The target is endoribonuclease L-PSP from Alphaproteobacteria, possibly just one domain of it.

Target sequence: MFEVVKTGLLPSTAPVNGTVKSGTTIYSVQVPRDQTTGKTVEGDIKVQMRQTLSNLKQAIEAGGGTLADVAQVIIYITAKSDFAGMNEVYKEFFHDPYPSRATIVAELMGEGTLVEIVAHANLGKA

Starting nanobody (VHH), numbered sequentially along the chain: QVQLQESGGGLVQPGGSLRLSCAASGTISSLDSAGWYRQAPGKERELVASIFSNGFRNYAESVEGRFTISRDNVKNTLYLQMNSLKPEDTAMYYCRDYDSGSWGQGTQVTVSS

Co-folded model of the target and the binder:
Amino acid sequence: MFEVVKTGLLPSTAPVNGTVKSGTTIYSVQVPRDQTTGKTVEGDIKVQMRQTLSNLKQAIEAGGGTLADVAQVIIYITAKSDFAGMNEVYKEFFHDPYPSRATIVAELMGEGTLVEIVAHANLGKA
Amino acid sequence: QVQLQESGGGLVQPGGSLRLSCAASGTISSLDSAGWYRQAPGKERELVASIFSNGFRNYAESVEGRFTISRDNVKNTLYLQMNSLKPEDTAMYYCRDYDSGSWGQGTQVTVSS
């Protein structure tokens, strides 16, 4: 059983919830959705990664955690050439000890979307 | 460095009201995204309410409609207005600044008949 986290982020039109919580585990998938327009933020991998991680940060906080509680991430990018820029921004949001991570090149469903992040956080004992 | 100081706790009868305050020092932009947590004896600390830099507020289901989180950016102060208090609201209440991760020391709220 899970509950939907009320994150304050603009919702997808697809039949999904961006962030759900089951017990002490938060599941979140974030895209570079501009929170004013609801569309993919215009810009390169760094701009999009920053928007995506900012969305993730708010989602996890709304669920009662912080990014430090994220135990695992899966990062989808659309080109290997974006790996370095993606990592540069990643280091602004995550710090030691880093979560478990996979990085995968794939075509993404959103128009103009360069990155999508799946994250799992475990709140454990506060 | 951000330092947080809660105040406004106390003993109150069921149905009563309290207003908690959390004053931040160290940086002017503290508490842009912040929340209140509580911990009852023998229980884990739980999120009560959050306010984010975009103005969005969320609440635990158990307090929705009764509690209101707010912020005064000039005073760098976070508030929790607690109305219609119940014995199950008895806990130590903590504020947290999300950007720094800092916690306050806590303020005790006791609701007893």
């Amino acid at each position: 059983m899970f509950e939907v986290v009320k994150t304050g982020l603009l919702p997808s039109t697809a039949p999904v919830n961006g962030t759900v919580k089951s017990g002490t585990t938060i599941y979140s998938v974030q895209v570079p959705r501009d929170q004013t327009t609801g569309k993919t933020v215009e810009g390169d991998i760094k701009v999009q990664m920053r928007q995506t991680l900012s969305n993730l940060k708010q989602a996890i906080e709304a669920g009662g955690g912080t990014l430090a509680d994220v135990a695992q991430v899966i990062i989808y990018i659309t080109a290997k050439s974006d790996f370095a820029g993606m990592n540069e921004v990643y280091k602004e949001f995550f710090h030691d000890p880093y979560p478990s991570r996979a990085t995968i090149v794939a075509e993404l469903m959103g128009e103009g979307t360069l990155v999508e992040i799946v994250a799992h956080a475990n709140l454990g004992k506060a | 460095q951000v330092q947080l100081q809660e105040s406004g706790g106390g003993l109150v009868q069921p149905g009563g009201s309290l207003r908690l305050s959390c004053a931040a020092s160290g940086t002017i932009s503290s508490l842009d995204s912040a929340g209140w947590y509580r911990q009852a004896p023998g229980k884990e600390r739980e999120l009560v309410a959050s306010i984010f830099s975009n103005g969005f507020r969320n609440y635990a289901e158990s307090v929705e409609g009764r509690f209101t989180i707010s912020r005064d950016n000039v005073k760098n102060t976070l508030y929790l207005q607690m109305n219609s208090l119940k014995p199950e609201d008895t806990a130590m209440y903590y504020c947290r600044d999300y950007d720094s991760g800092s916690w306050g020391q806590g303020t005790q709220v006791t609701v007893s008949s």

All the structures and effects below were predicted by computer and judged at the binding interface, and none was measured.

In the first round, the predicted effect of S30G/D99H on binding, judged against the starting design, was a reduction. The binder's Asp99, in CDR3, had formed a salt bridge with Lys57 on a target helix, whereas histidine held no steady contact. Position 30, in CDR1, had no lasting contact as either serine or glycine. Leaving Lys57 without this partner was the likelier cause, although glycine could also have loosened CDR1. The starting design remained the template, meaning the best design so far, on which the next mutations were made.

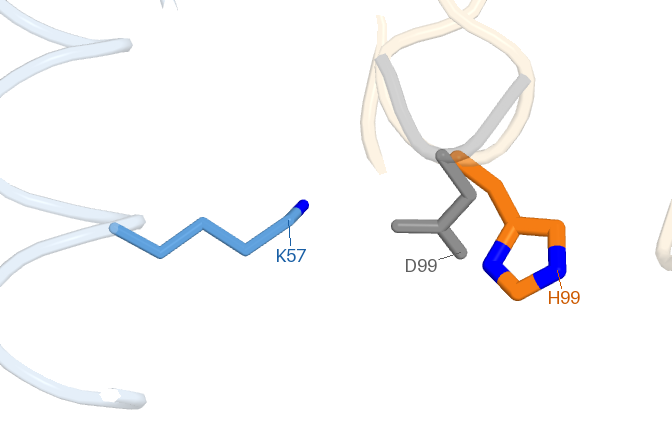
D99H beside the target's Lys57, with the old side chain in gray, the new one in orange and target residues in blue. Here and below, any dashes link polar atoms that lie close in one sampled model; the text follows the consensus of the predictions, so the two can differ.

The expected effect of S33D/Y98P on affinity was strongly detrimental. In the template, CDR1's Ser33 had grazed the target's Glu61 and CDR3's Tyr98 had packed against it, but the mutant could not be placed reliably. Aspartate may have been repelled by the glutamate, while proline removed the aromatic ring and constrained the backbone. Neither mutation was kept.

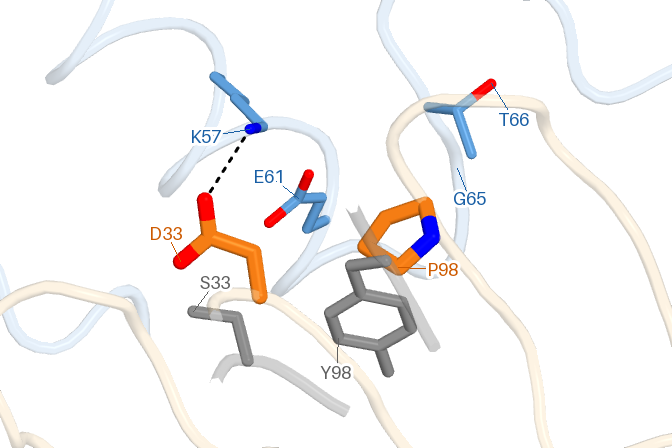
S33D/Y98P with the target's Lys57, Glu61, Gly65 and Thr66.

N54Y/F56I seemed to hurt predicted binding badly and was dropped. Both positions lie in CDR2, where Asn54 had brushed the target's Gly8 and Gln58, and Phe56 had rested on the target loop from Lys6 to Gly8. No dependable binding mode emerged. Tyrosine may have been too bulky at 54, or branched isoleucine a poor substitute for a flat ring lying on a loop.

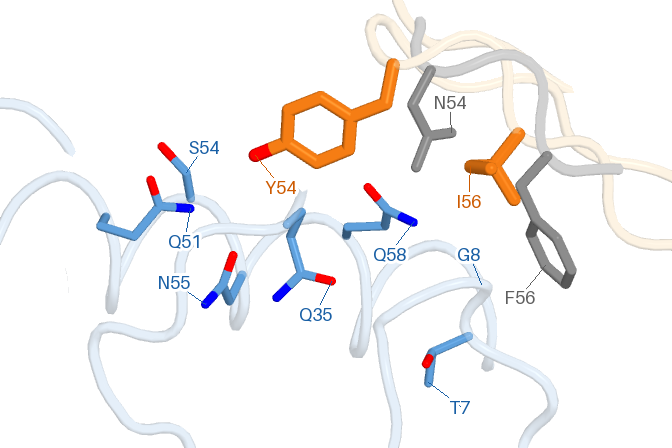
N54Y/F56I with nearby target residues, including Thr7, Gly8 and Gln58.

Introduced into the binder, N54H/R96N compromised the modelled affinity. His54 gained a hydrogen bond to the target's Gln58, and the binder's Tyr98 gained a backbone hydrogen bond to the target's Lys57. Position 96, in CDR3, only skimmed the target's Thr66 before and after. However, framework Tyr37 lost its hydrogen bond to the target's Gly64 backbone. The contacts did not clearly explain the net loss, and the template stayed as it was.

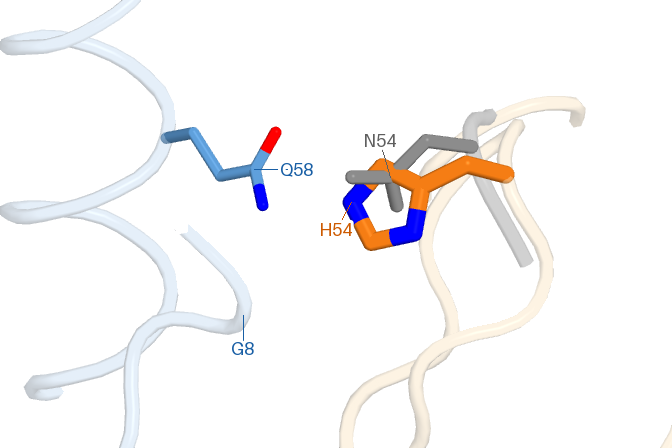
N54H near the target's Gly8 and Gln58.

Following N54S/N58I, the complex was predicted to be more stable. Ser54 hydrogen-bonded to the target's Gln58. Also in CDR2, Asn58 had bonded to the backbone of the target's Lys6 and Ala62, and isoleucine instead packed on Ala62, whose methyl group suits a nonpolar neighbour.

The changes spread further. The binder's Ser33 and Ser53 gained hydrogen bonds to the target's Glu61 and Lys57, respectively, and its Tyr98 reached the target's Thr66. Meanwhile, framework Leu47 left the target's Gly64, and the binder's Phe56 let go of Lys6 and Thr7 while staying on Gly8. The nanobody appeared to have traded loop contacts for a better seat on the helix. This pair became the new template.

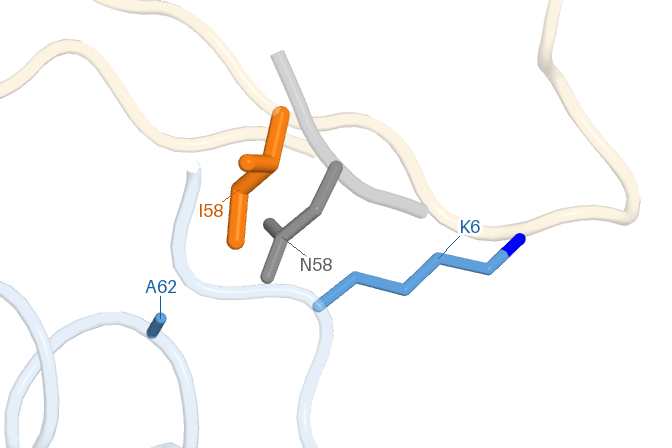
N58I with the target's Lys6 and Ala62.

Against that template, the computed effect of I58N/Y98F on binding was a large reduction. Asn58 recovered its bonds to the target's Lys6 and Ala62 backbone, and the binder's Tyr37, Leu47 and Phe56 picked up loop contacts at Gly64 and Thr7. Phe98 still lay on the target's Glu61 but no longer on Thr66. All three hydrogen bonds from the binder's Ser33, Ser53 and Ser54 to the helix vanished.

Serine at 54 was thus not enough to hold that arrangement. Ile58 plausibly supported it, although the missing tyrosine hydroxyl could also have mattered. Both mutations were discarded.

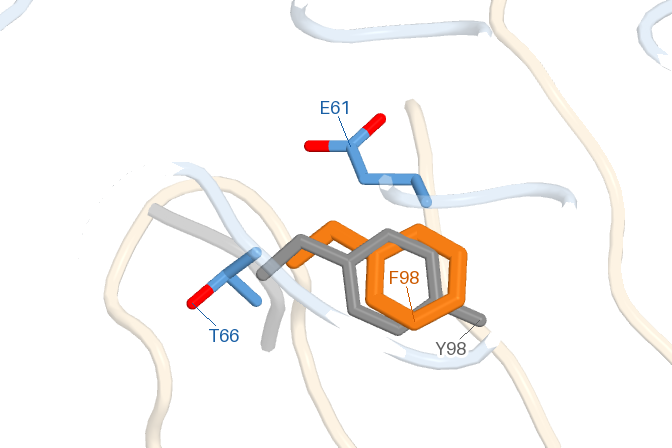
Y98F beside the target's Glu61 and Thr66.

For S50E/R96Q, the expected effect on affinity was severely detrimental, and the template was unchanged. CDR2's Ser50 had sat just within reach of the target's Glu61, and the binder's Arg96 had lightly touched Gly64, Gly65, Thr66 and Asp69. The mutant had no trustworthy placement. Adding an acid near Glu61 while removing a positive charge near Asp69 probably made for a poor electrostatic match.

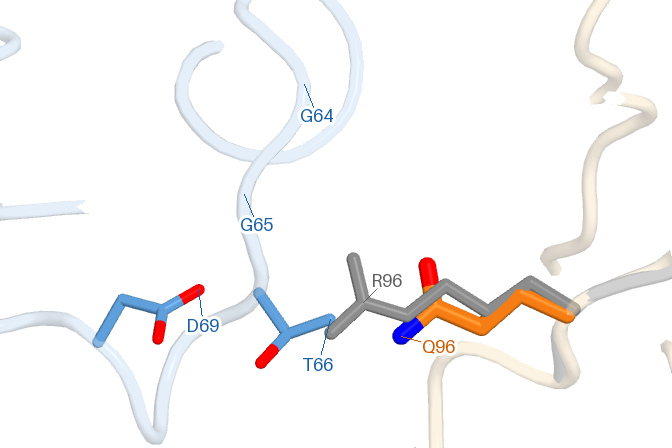
R96Q, laid onto the earlier design's pose, with the target's Gly64, Gly65, Thr66 and Asp69.

S54N/F56Y appeared to damage predicted binding heavily and was not retained. Asn54 kept the hydrogen bond to the target's Gln58, and Tyr56 covered Thr7 as well as Gly8, but the binder's Ser53 lost its bond to the target's Lys57. Either larger side chain might have nudged CDR2 out of position, although one lost bond was a thin explanation for so large a drop.

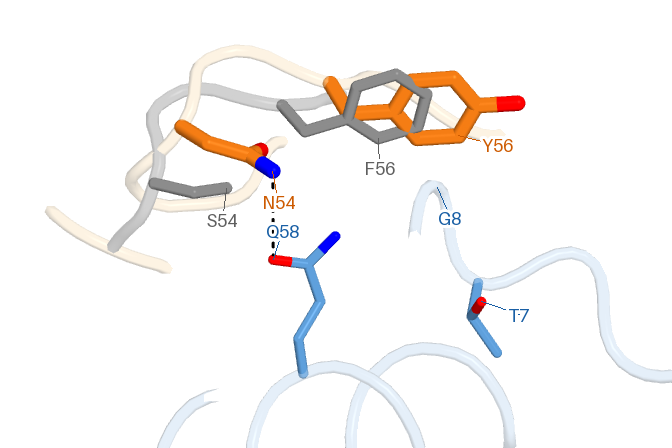
S54N/F56Y with the target's Thr7, Gly8 and Gln58.

With R96S/Y98L in the binder, the modelled affinity was badly compromised. These CDR3 mutations replaced the arginine that reached toward the target's Gly64 loop and the ring that lay on its Glu61 and Thr66. The prediction did not settle on a convincing complex, perhaps because serine was too short and leucine lacked a broad, flat face. The template kept both residues.

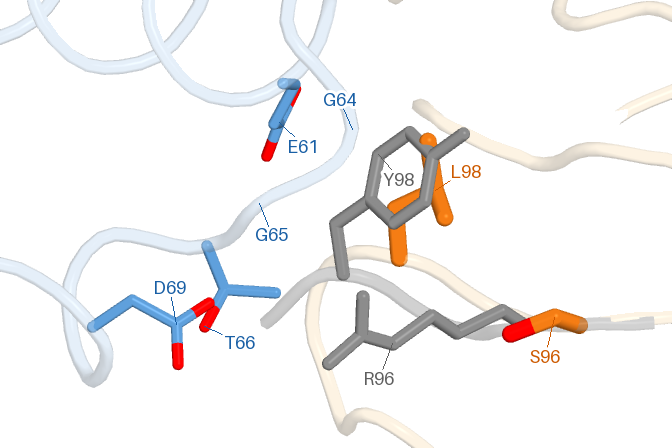
R96S/Y98L with the target's Glu61, Gly64, Gly65, Thr66 and Asp69.

After D32K/F56Y, the complex was predicted to be much less stable, so this pair was also set aside. Position 32, in CDR1, made no steady target contact with either charge. Tyr56 again added the target's Thr7 to the Gly8 contact, which did not explain the loss. Two large drops sharing F56Y cast suspicion on the added hydroxyl, but the mutation was never tested alone.

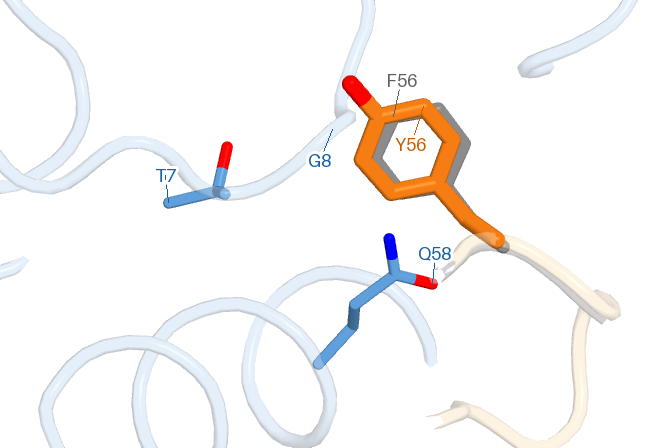
F56Y near the target's Thr7, Gly8 and Gln58.

The predicted effect of S54G/Y98F, relative to the template, was a steep reduction in binding. Each mutation removed a hydroxyl, one from the serine bonded to the target's Gln58 and one from the ring on its Glu61 and Thr66. The binder's position became too uncertain to read new contacts. Losing the serine's bond and making CDR2 more flexible were plausible causes, and Y98F had now featured in two poor designs. Neither was carried forward.

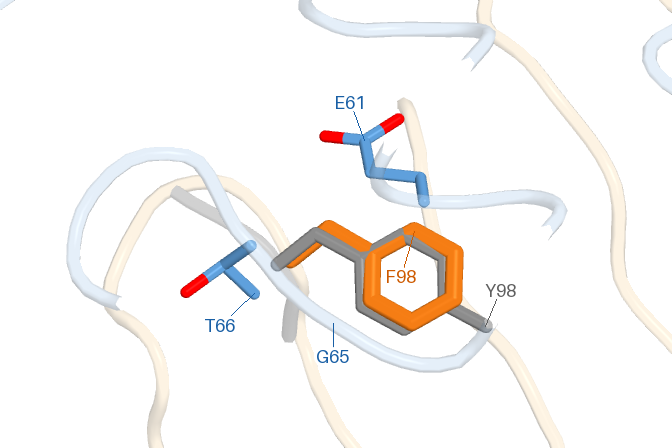
Y98F with the target's Glu61, Gly65 and Thr66.

S33Y/D99E was expected to be highly detrimental to affinity and was rejected. The binder's Ser33 had hydrogen-bonded to the target's Glu61, while Asp99 had paired with Lys57 but also sat close to Glu61's like charge. No credible docking was found. Tyrosine probably needed more room than the serine site offered, and the longer acid at 99 retained the potential for repulsion.

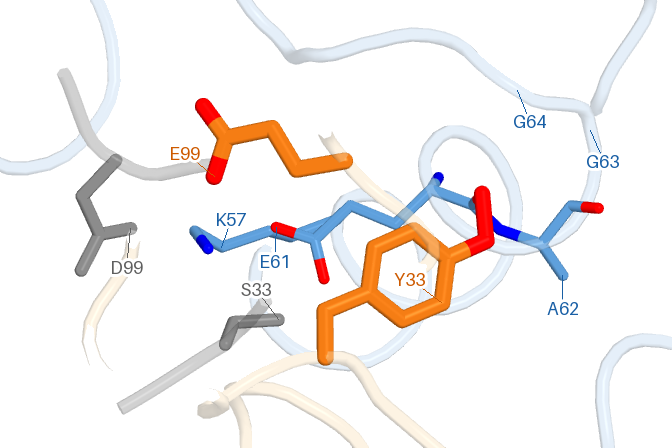
S33Y/D99E with the target's Lys57, Glu61, Ala62, Gly63 and Gly64.

In the model, S50G/R96H seemed very harmful to binding, leaving the template in place. The binder's Ser50 and Arg96 had made only glancing contacts, with the target's Glu61 and the Gly64 region respectively, yet the mutant lacked a reliable orientation. Those contacts explained little. Histidine lacks arginine's reach and dependable charge, and glycine may have destabilized the start of CDR2.

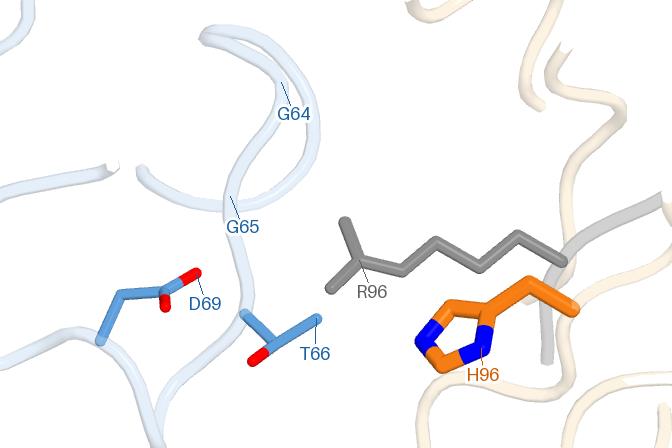
R96H with the target's Gly64, Gly65, Thr66 and Asp69.

Introducing S33I/F52Y sharply compromised the predicted affinity, and neither mutation stayed. Isoleucine could not replace the hydrogen bond from the binder's Ser33 to the target's Glu61. CDR2's Phe52 had packed across Gln58, Glu61 and Ala62 on the helix, where an extra hydroxyl might not have fitted. With no well-defined complex, these remained inferences.

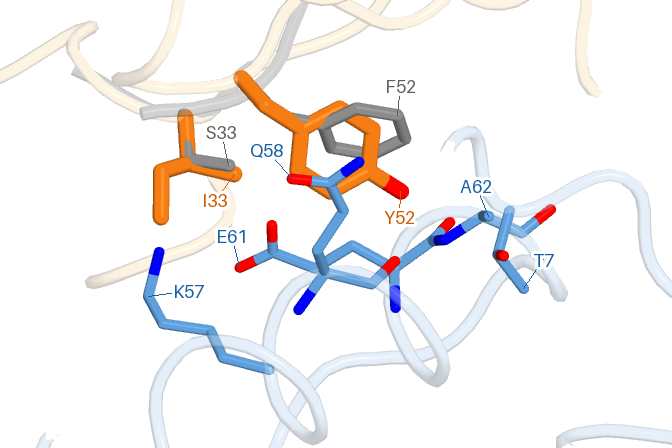
S33I/F52Y, laid onto the earlier design's pose, with the target's Thr7, Lys57, Gln58, Glu61 and Ala62.

Following F52V/R96F, the modelled complex was far less stable and its geometry uncertain. Valine was probably too small to cover the target's Gln58, Glu61 and Ala62 as the binder's Phe52 had. Phenylalanine at 96 offered no hydrogen-bond donor or charge to the polar loop around the target's Gly64. The template was retained.

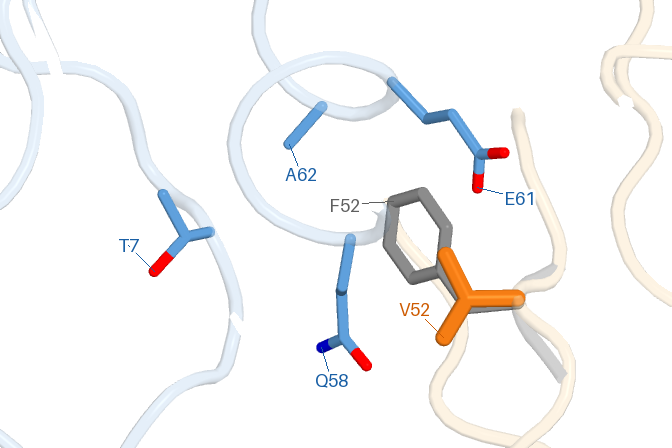
F52V, laid onto the earlier design's pose, with the target's Thr7, Gln58, Glu61 and Ala62.

The computed effect of Y59F/D99N on binding was an improvement over the template. Position 59, in CDR2, had no steady target contact before or after. Asn99 exchanged the salt bridge to the target's Lys57 for a hydrogen bond and removed the negative charge near Glu61. The binder's Tyr98 lost its contact with the target's Thr66.

A neutral amide apparently satisfied the lysine without repelling the nearby glutamate. That also fitted the earlier results, as histidine had lost the lysine and glutamate had kept the charge. An indirect contribution from Y59F could not be excluded, and both mutations joined the template.

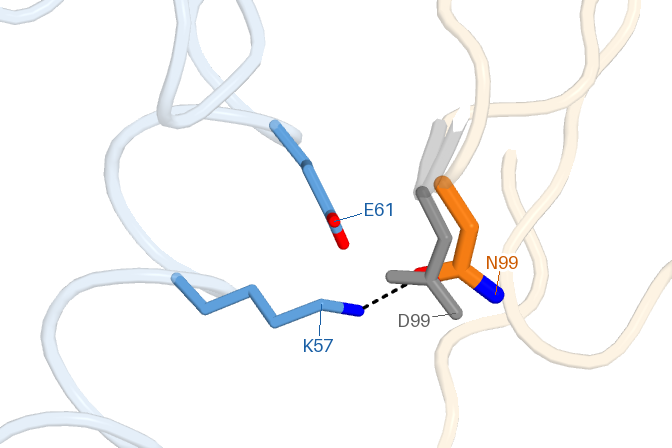
D99N with the target's Lys57 and Glu61.

On this new template, the expected effect of F56I/Y98R on affinity was strongly detrimental. The pair removed the binder's rings from the target's Gly8 and Glu61, and no reliable arrangement resulted. Arginine might have looked a natural partner for Glu61, but it could also have been repelled by the target's Lys57, and it gave up tyrosine's packing surface. Both were dropped.

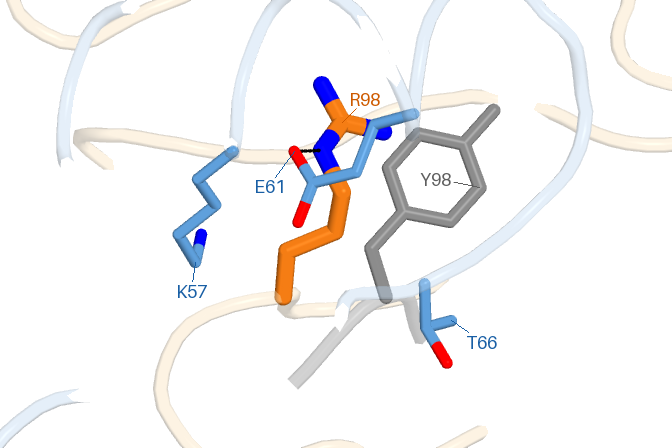
Y98R with the target's Lys57, Glu61 and Thr66.

Y98V/N99I seemed to hurt predicted binding greatly and was not adopted. The binder's Tyr98 had lain on the target's Glu61 and Asn99 had bonded to Lys57, whereas the mutant could not be positioned with confidence. Two branched, nonpolar side chains were presumably poor company for this charged stretch of helix.

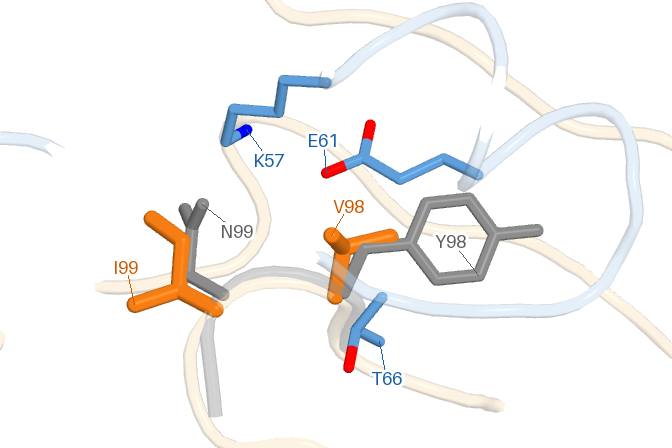
Y98V/N99I, laid onto the earlier design's pose, with the target's Lys57, Glu61 and Thr66.

Once S33Y/R96F was introduced, the modelled affinity was severely compromised, and the template stood. In that template, Ser33 bonded to the target's Glu61, and Arg96 now donated a hydrogen bond to the target's Gly64 backbone. The mutant gave no convincing binding mode. Phenylalanine could not make the arginine's bond, and tyrosine again seemed too large for position 33.

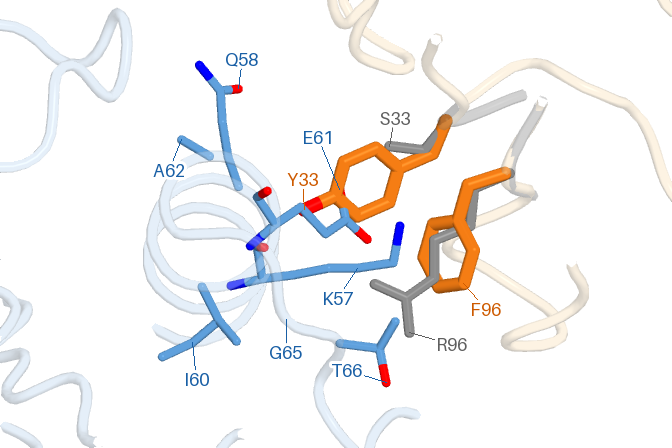
S33Y/R96F, laid onto the earlier design's pose, with target residues including Lys57, Glu61, Ala62 and Thr66.

The best design overall carried N54S/N58I/Y59F/D99N. It was predicted to bind far better than the starting nanobody, with moderate confidence in its interface.

Final sequence: QVQLQESGGGLVQPGGSLRLSCAASGTISSLDSAGWYRQAPGKERELVASIFSSGFRIFAESVEGRFTISRDNVKNTLYLQMNSLKPEDTAMYYCRDYNSGSWGQGTQVTVSS

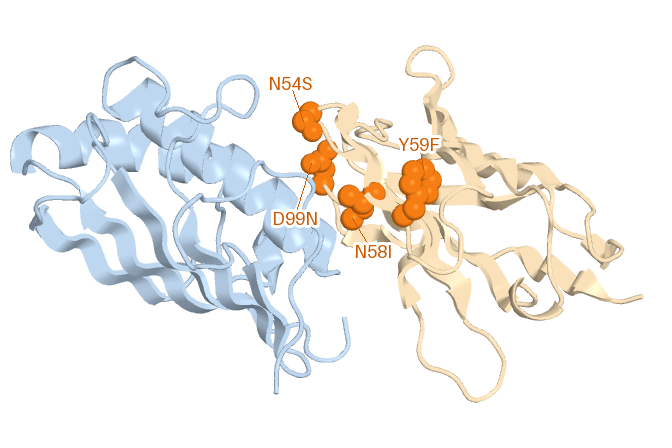
The whole final complex, with the target in pale blue, the binder in pale orange and the side chains that differ from the start as orange spheres.

Overall, the predictions favored a binder seated on the target helix bearing Lys57, Gln58, Glu61 and Ala62, with small, neutral hydrogen-bonding side chains facing its polar residues. These were Ser33 for Glu61, Ser54 for Gln58, and Ser53 and Asn99 for Lys57. Packing came from the binder's Phe52 across the helix, Tyr98 on Glu61 and Ile58 on Ala62. At the neighbouring target loops, the binder's Phe56 covered Gly8 and the long, charged Arg96 reached the Gly64 backbone. Phe59 came along without an evident interface role.

The predictions disfavored acids near the target's Glu61, bulky residues at binder positions 33 and 54, and loss of a polar partner for the target's Lys57. Every design that replaced the binder's Phe52, Phe56, Arg96 or Tyr98 fared worse, even with swaps between phenylalanine and tyrosine. Because the mutations always came in pairs, these preferences were inferred from recurring patterns and not established one residue at a time.